Q: A lone aspartate sits in a loop beside the exposed strands of our target, a DUF3592 domain-containing protein from Pseudomonas. How does the starting minibinder meet this site?

Target: MSDAWKIIGFLLVAAASIYYARVHTEIEQDWPRTQAVVTGMKVTSSKDRRDRREYTATLLYSYEANGTHHSAVNLSTPFSRESSAEDAARRYPVGTKLEIAYDPERPDRSHVVQPGFSSAIQL

Starting binder: MKKKYPLKGKVAYAEKIQNYVFKFWIRDENGKELGSFVKLSEEKDREKYENAEDSSIYYFEEEVPIEGEIRKLVALFDESTGTLDFYIE

Folding the sequences together gives this model.
């Protein structure tokens, strides 16, 4: 008896979570777009769950949204070799233009939407 | 680790978004966003003292545009405690 109630409650929470995710995904796809400029990059290292060193390219960019200035960071997927992260970072030298989408309610929130990015190179 | 810093009728917030990457927000008293900025802390920002001891403290400055004026953000990050203190001049 209590197990049936627990199952029903779980399904309702799961359904609400799925609906919430769908609504937020659709809202982000409607975010206004603007041009950002790369202002810096850095290759950083850390260790993964197996204590192996991994490297990411950290790309800084800036943009103006709603009359205010913002800067933000985009991270690559991790690489096992530092040179691979450095090669990824070199594709976006300082001054490179990017298309980004920003949250009109919180313009400090943004993500890169430029076509041609892959998950392995996406900053 | 969020912090608040009053600045002449404005409030500044900071948060560590990953190791050595910090984001700052400047808002007015009503919560209106006036700007946000990211700083990458680097080894060159580590404080050095006369006794040649390496410090756990990183000091950095950043000139940031706020309401059409260039202001200076000054920050101290203590790696040993994970704390960030900052102000805007």
């Amino acid at each position: 008896m209590s197990d049936a109630w627990k199952i029903i409650g779980f399904l309702l929470v799961a359904a609400a979570s799925i609906y919430y995710a769908r609504v937020h995904t659709e809202i982000e796809q409607d975010w206004p777009r603007t041009q950002a400029v790369v202002t810096g990059m850095k290759v950083t290292s850390s260790k993964d769950r197996r204590d192996r060193r991994e490297y990411t390219a950290t790309l800084l960019y800036s943009y103006e949204a709603n009359g205010t200035h913002h800067s933000a960071v985009n991270l690559s997927t991790p690489f096992s070799r530092e040179s691979s992260a450095e090669d990824a970072a070199r594709r976006y030298p300082v001054g490179t233009k990017l298309e980004i989408a920003y949250d009109p309610e919180r313009p400090d929130r943004s993500h890169v939407v430029q076509p041609g990015f892959s998950s392995a190179i996406q900053l | 680790m969020k912090k608040k810093y009053p600045l002449k009728g404005k409030v500044a917030y900071a948060e560590k978004i990953q190791n050595y990457v910090f984001k700052f927000w400047i808002r007015d008293e009503n919560g209106k966003e006036l700007g946000s900025f990211v700083k990458l802390s680097e080894e060159k920002d580590r404080e050095k003292y006369e006794n040649a001891e390496d410090s756990s403290i990183y000091y950095f400055e950043e000139e940031v545009p706020i309401e059409g004026e260039i202001r200076k953000l000054v920050a101290l990050f203590d790696e040993s405690t994970g704390t960030l203190d900052f102000y805007i001049e």

A: Every structure here, and every gain, loss or unchanged result, is computed rather than measured. The binder's third strand pairs with a target strand, its Ser36 making backbone hydrogen bonds to target His69 and Ser71. Binder Val38 and Leu40 pack alongside, while binder Lys23 and Trp25 hydrogen-bond to that aspartate, Asp108.

Q: What does Q18M+A75V do?

A: Binder Gln18, in strand 2, grazes target Thr58 and Leu75; Ala75, in binder strand 5, has no lasting contact. The modelled interface improves, and both substitutions are kept. Met18 packs against target Leu123, so added hydrophobic contact may outweigh a lost hydrogen bond between binder Ser41 and target Lys42.

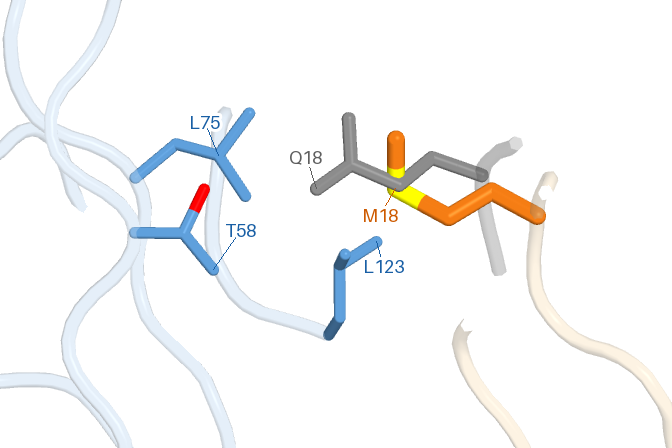
Q18M near target Thr58, Leu75 and Leu123, with the old side chain gray, the new one orange and target residues blue. Only one of the repeated predictions is pictured each time, with dashes for its possible hydrogen bonds; the discussion ignores those that don't recur across predictions.

Q: And S36Q+S41E?

A: Besides pairing the strands, binder Ser36 hydrogen-bonds to target His70, while the binder's loop residue Ser41 brushes target Lys42. The variant greatly underperforms the best design so far in silico and is dropped. No reliable binding arrangement emerges; glutamine may be too long for the strand junction.

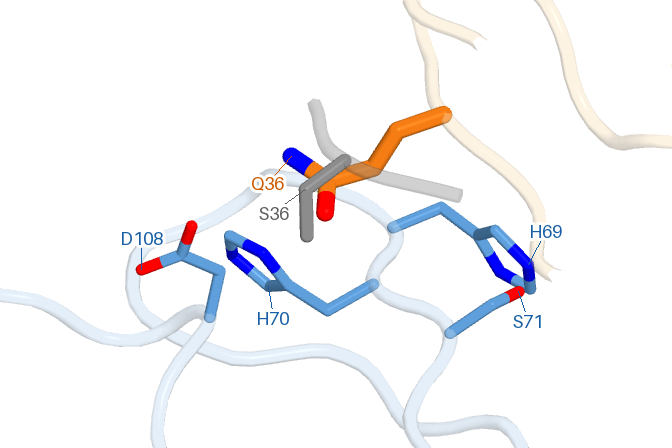
S36Q beside target His69, His70, Ser71 and Asp108.

Q: How about L34T+L40N?

A: In binder strand 3, Leu34 skims target Thr68 and His69, and Leu40 rests on target Leu60. This step is predicted to be very harmful and is discarded. The binder cannot be placed with confidence, perhaps because polar asparagine suits the hydrophobic patch poorly.

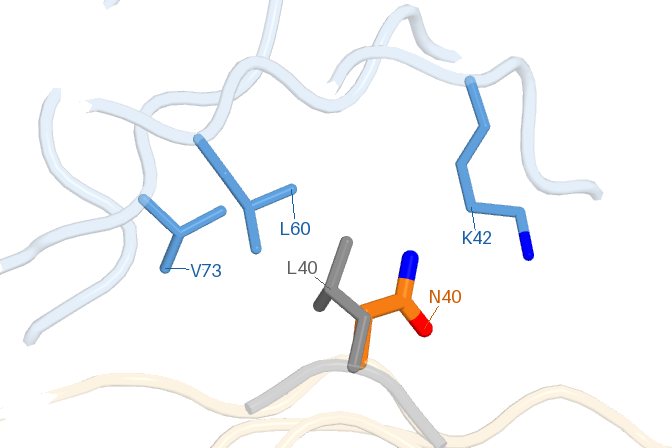
L40N with target Lys42, Leu60 and Val73.

Q: What comes of W25H+V38L?

A: Binder Trp25 bonds to target Asp108, and binder Val38 nestles among target Leu60, Ser71, Ala72 and Val73. The modelled interface deteriorates sharply, so neither stays. The new contacts are uncertain. Leucine may crowd the space that valine fits, or histidine may lack tryptophan's reach.

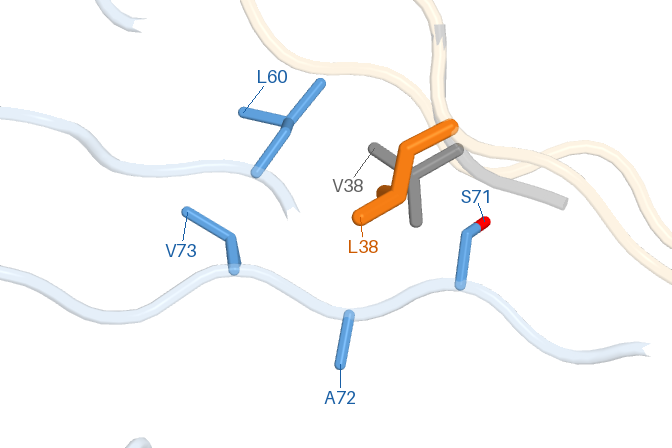
V38L among target Leu60, Ser71, Ala72 and Val73.

Q: What about K16R+E62L?

A: Neither the binder's loop residue Lys16 nor its strand 4 Glu62 touches the target consistently. Predicted affinity is higher, and both carry forward. The new residues make no steady contact either, but binder Tyr20 now meets target Thr44 and hydrogen-bonds to Thr58. The effect seems indirect, and its cause is unclear.

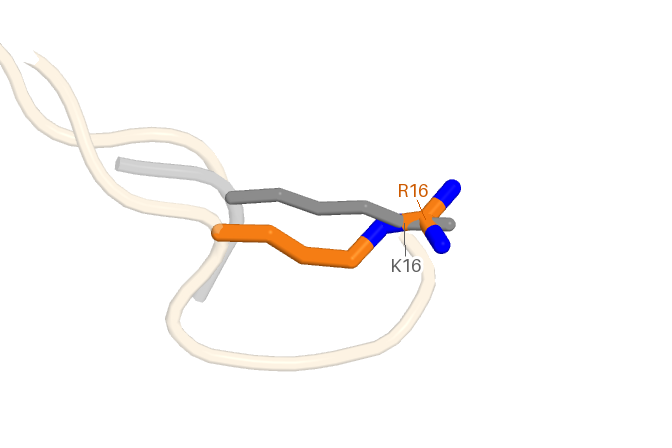
K16R, with no target residue near enough to draw.

Q: How does A14D+R46K fare?

A: Binder Ala14, in strand 1, and Arg46, in a loop, both lack stable target contacts. The pair strongly outperforms in silico and becomes the best design so far. The binder shifts, leaving Asp14 just touching target Ile121. Binder Lys10 gains packing with target Leu123, Arg16 a hydrogen bond to target Ser119, and Ile17 packing with target Leu75, while binder Met18 and Tyr20 give up contacts. This repositioning probably explains the gain.

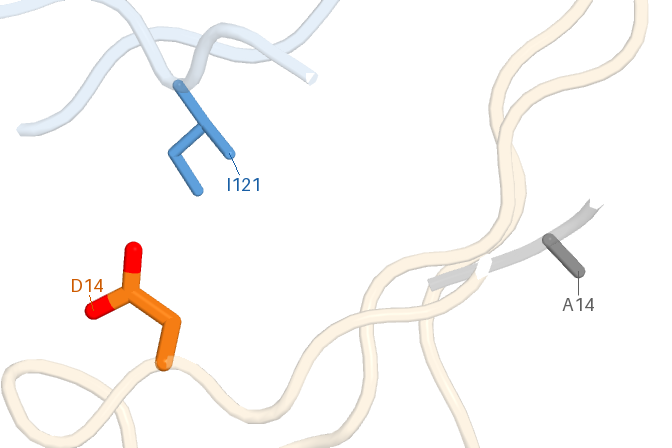
A14D near target Ile121.

Q: And K23I+F37M?

A: Binder Lys23, in strand 2, forms a salt bridge with target Asp108, bonds to its backbone and leans on target Leu123. Binder Phe37 lies against target His69. Predicted affinity is much lower, and the pair is rejected. With no dependable placement, either the lost charge or the lost aromatic ring could be responsible.

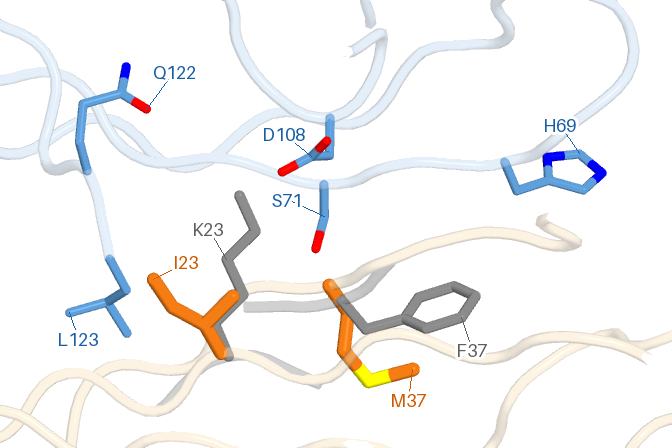
K23I+F37M with target His69, Ser71, Asp108, Gln122 and Leu123.

Q: What happens with D14M+S36N?

A: Binder Asp14 grazes target Ile121, and binder Ser36 bonds to target His69, His70 and Ser71. The modelled interface deteriorates greatly, and both are set aside. Met14 has no steady partner, and Asn36 still bonds to all three residues but loses the backbone pairing with Ser71. The binder shifts and sheds the recently gained contacts of its Lys10, Arg16 and Ile17, a plausible cause.

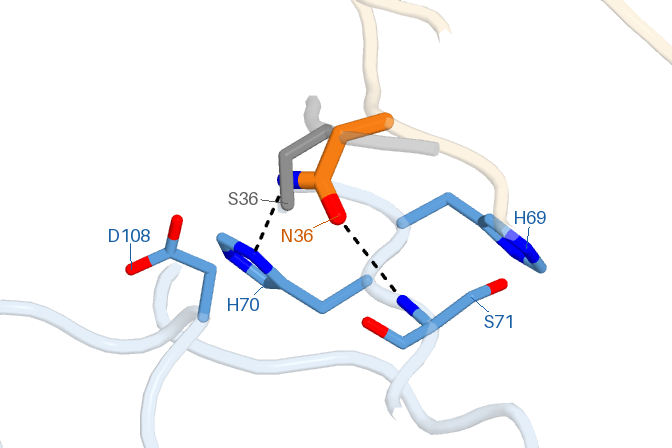
S36N beside target His69, His70, Ser71 and Asp108.

Q: What does W25V+G35Q do?

A: Binder Trp25 bonds to target Asp108 and now also rests on Leu123; binder Gly35 skims target Thr68 through His70. The step is predicted to be very harmful and is not kept. Gln35 reaches His69, but Val25 loses touch with the target. Binder Phe37 and Pro65 leave His69, and binder Lys23 loses its bond to the Asp108 backbone. Valine is probably too short, and glutamine may displace its neighbours.

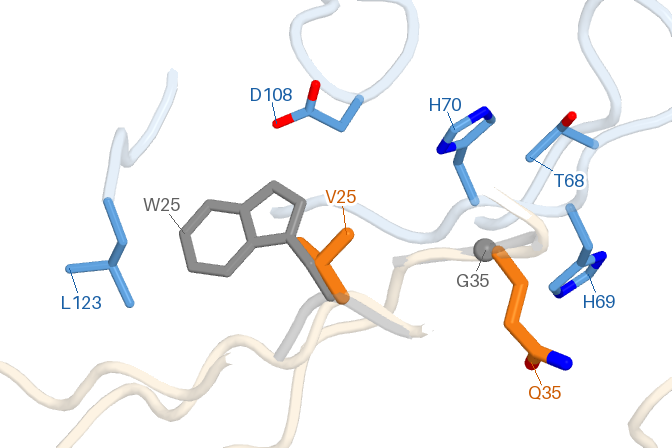
W25V+G35Q with target Thr68, His69, His70, Asp108 and Leu123.

Q: And G35T+V38S?

A: Binder Gly35 lightly touches that same stretch, and binder Val38 covers target Ser71, Ala72 and Val73. Predicted affinity is lower, so both are dropped. Thr35 and Ser38 add hydrogen bonds to the target backbone, but position 38 loses Val73 and binder Pro65 leaves target His69. The polar bonds apparently do not repay the lost packing.

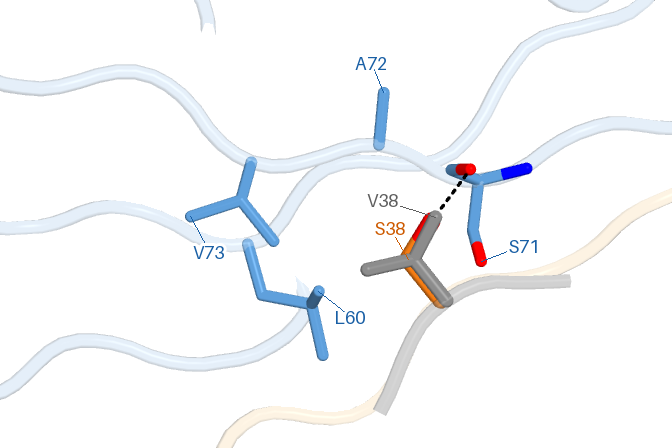
V38S among target Leu60, Ser71, Ala72 and Val73.

Q: How about N19D+I57V?

A: Binder Asn19, in strand 2, brushes target Lys42 and Thr44; Ile57, in binder strand 4, has no regular contact. Predicted affinity is about the same, and neither is adopted. Asp19 forms a salt bridge with Lys42, which may only offset the cost of taking both charges partly out of water.

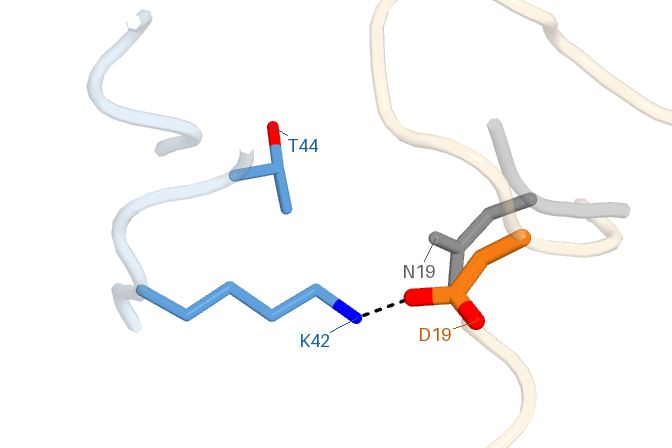
N19D near target Lys42 and Thr44.

Q: What comes of S36Y+P65A?

A: Binder Ser36 pairs with the target strand, and Pro65, in binder strand 4, sits against target His69. The variant underperforms badly in silico and is discarded. Its placement is unresolved. All three larger replacements for Ser36 accompany large losses, suggesting tight space, though each comes with a second substitution.

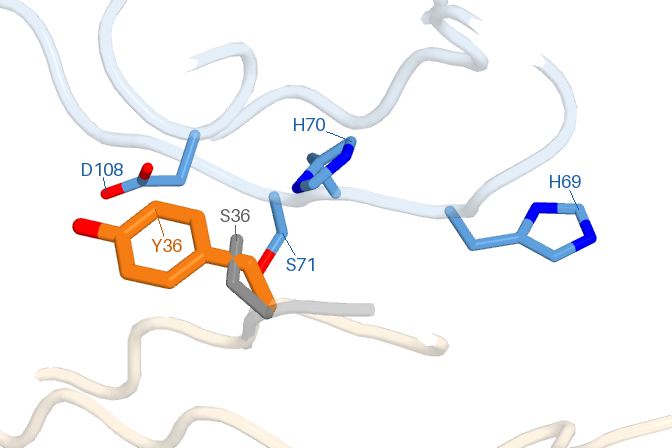
S36Y beside target His69, His70, Ser71 and Asp108.

Q: And Y13F+N19D?

A: Binder Tyr13, in strand 1, has no persistent contact, and binder Asn19 grazes target Lys42 and Thr44. The step is predicted to be harmless but brings no gain, so it is left out. The salt bridge to Lys42 returns, again suggesting that a charge pair here adds little.

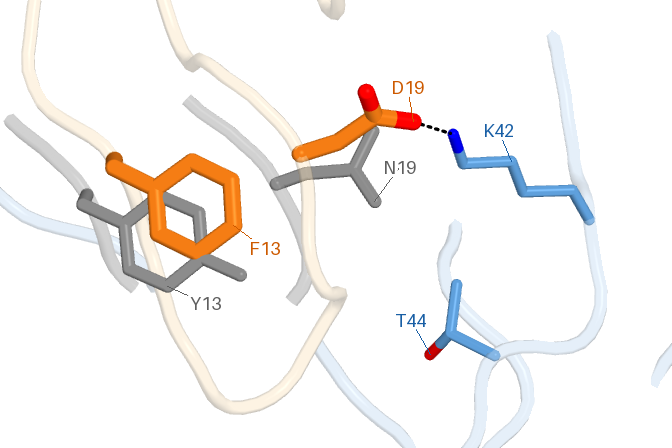
Y13F+N19D with target Lys42 and Thr44.

Q: What about A12M+D14F?

A: In binder strand 1, Ala12 just reaches target Leu123, and Asp14 just reaches target Ile121. Predicted affinity is far lower, and neither stays. Neither new side chain holds a contact, and the binder shifts, trading the contacts of its Lys10, Arg16 and Ile17 for the earlier ones of Tyr20. Both variants that replace Asp14 lose those three contacts, so aspartate probably favors the newer orientation.

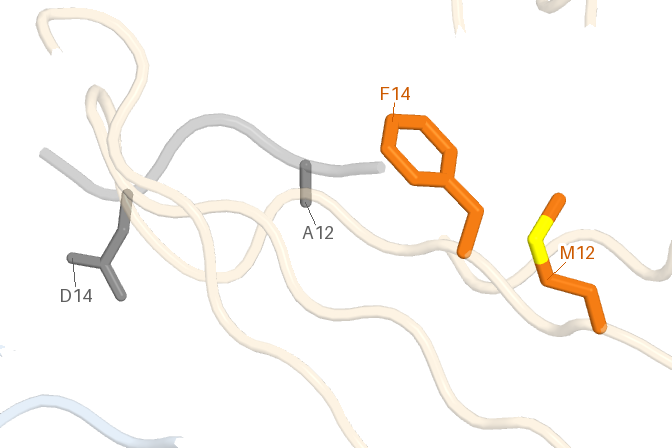
A12M+D14F, with no target residue near enough to draw.

Q: How does I17A+L34I fare?

A: The binder's loop residue Ile17 packs against target Thr44 and Leu75, and binder Leu34 skims target Thr68 and His69. The modelled interface is essentially unchanged, and the best design so far stands. Ala17 makes only glancing contacts, but Ile34 pairs with the His69 backbone, and binder Arg16 and Met18 pick up Thr44, possibly compensating.

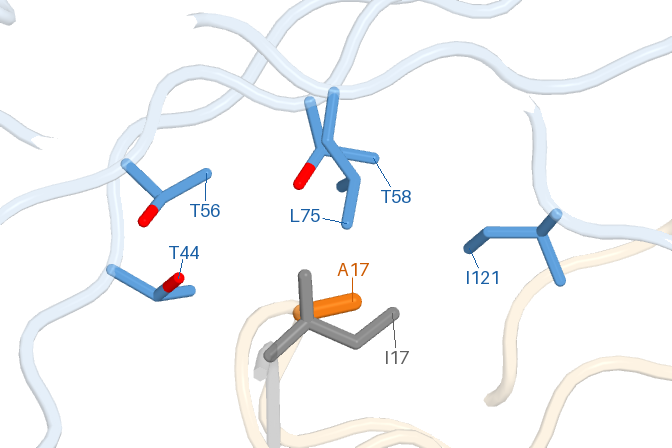
I17A with target Thr44, Thr56, Thr58, Leu75 and Ile121.

Q: What happens with M18N+K23I?

A: Binder Met18 now lies on target Ser46, and binder Lys23 engages target Asp108 and Leu123. The variant performs about equally in silico and is not carried forward. Asn18 bonds to the backbone of target Ser45, while Ile23 keeps only Leu123. The salt bridge thus looks dispensable, which points to F37M in the earlier K23I+F37M loss, unless Asn18 compensates here.

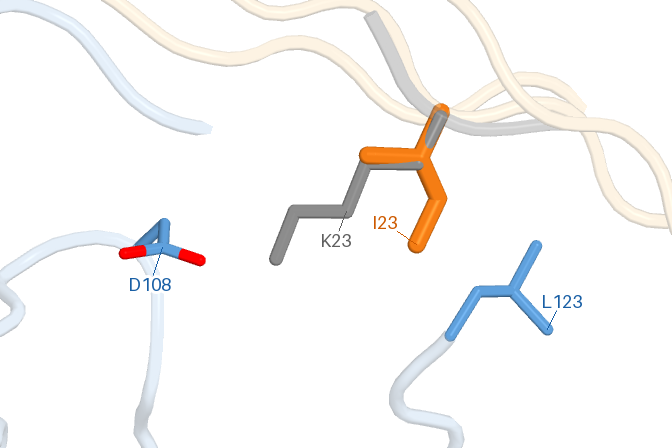
K23I near target Asp108 and Leu123.

Q: And N19L+E33L?

A: Binder Asn19 brushes target Lys42 and Thr44, and Glu33, in a binder loop, holds its negative charge near target Asp108. The step is predicted to be helpful, and both substitutions are kept. Leu19 packs along Lys42, and Leu33 against target His70, Pro107 and Asp108. Relief of charge repulsion and added nonpolar packing may both contribute.

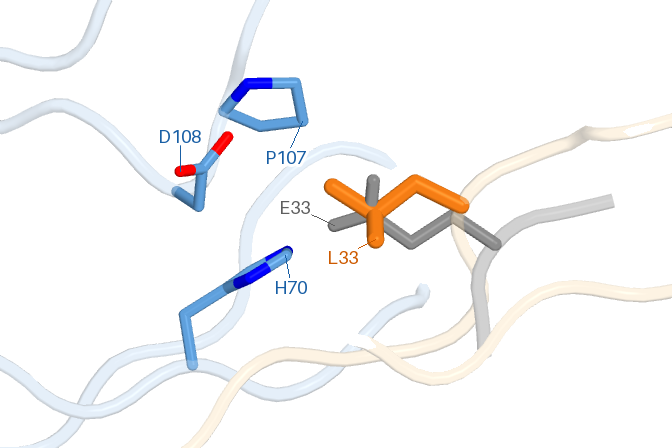
E33L with target His70, Pro107 and Asp108.

Q: Which design comes out best overall?

A: The one carrying A14D+K16R+Q18M+N19L+E33L+R46K+E62L+A75V. Its predicted affinity is far higher than the starting design's, and its interface is modelled with confidence.

Final binder: MKKKYPLKGKVAYDERIMLYVFKFWIRDENGKLLGSFVKLSEEKDKEKYENAEDSSIYYFELEVPIEGEIRKLVVLFDESTGTLDFYIE

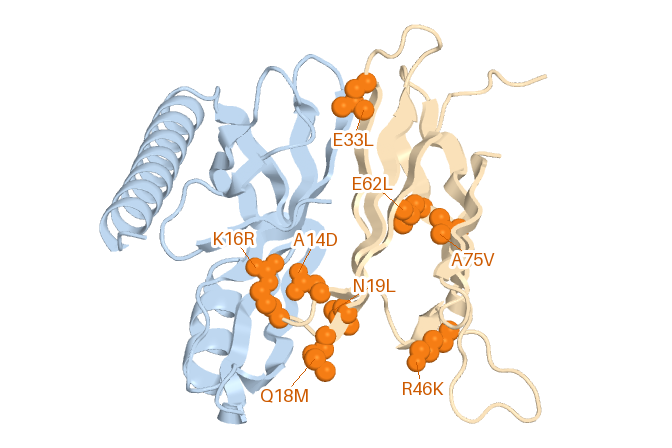
The final complex, with the target pale blue, the binder pale orange and side chains that differ from the start as orange spheres.

Q: What does this target want from a binder?

A: The predictions favor a binder strand paired with target His69 through Ser71, with small Gly35 and Ser36, and hydrophobic Val38 and Leu40 over target Ala72, Val73 and Leu60. They favor the rings of binder Phe37 and Pro65 against target His69, and binder Trp25 spanning target Asp108 and Leu123. Around this core, they favor leucines at binder positions 19 and 33, and Asp14, which accompanies the orientation that engages binder Lys10, Arg16 and Ile17. Binder positions 17, 18 and 23 appear more tolerant, and a salt bridge to target Lys42 offers little.

Because the substitutions come in pairs, individual roles remain inferences. Still, the predictions argue against bulk at binder position 36, large nonpolar residues at 14, smaller ones at 25, polar ones at 38 or 40, and negative charge beside target Asp108.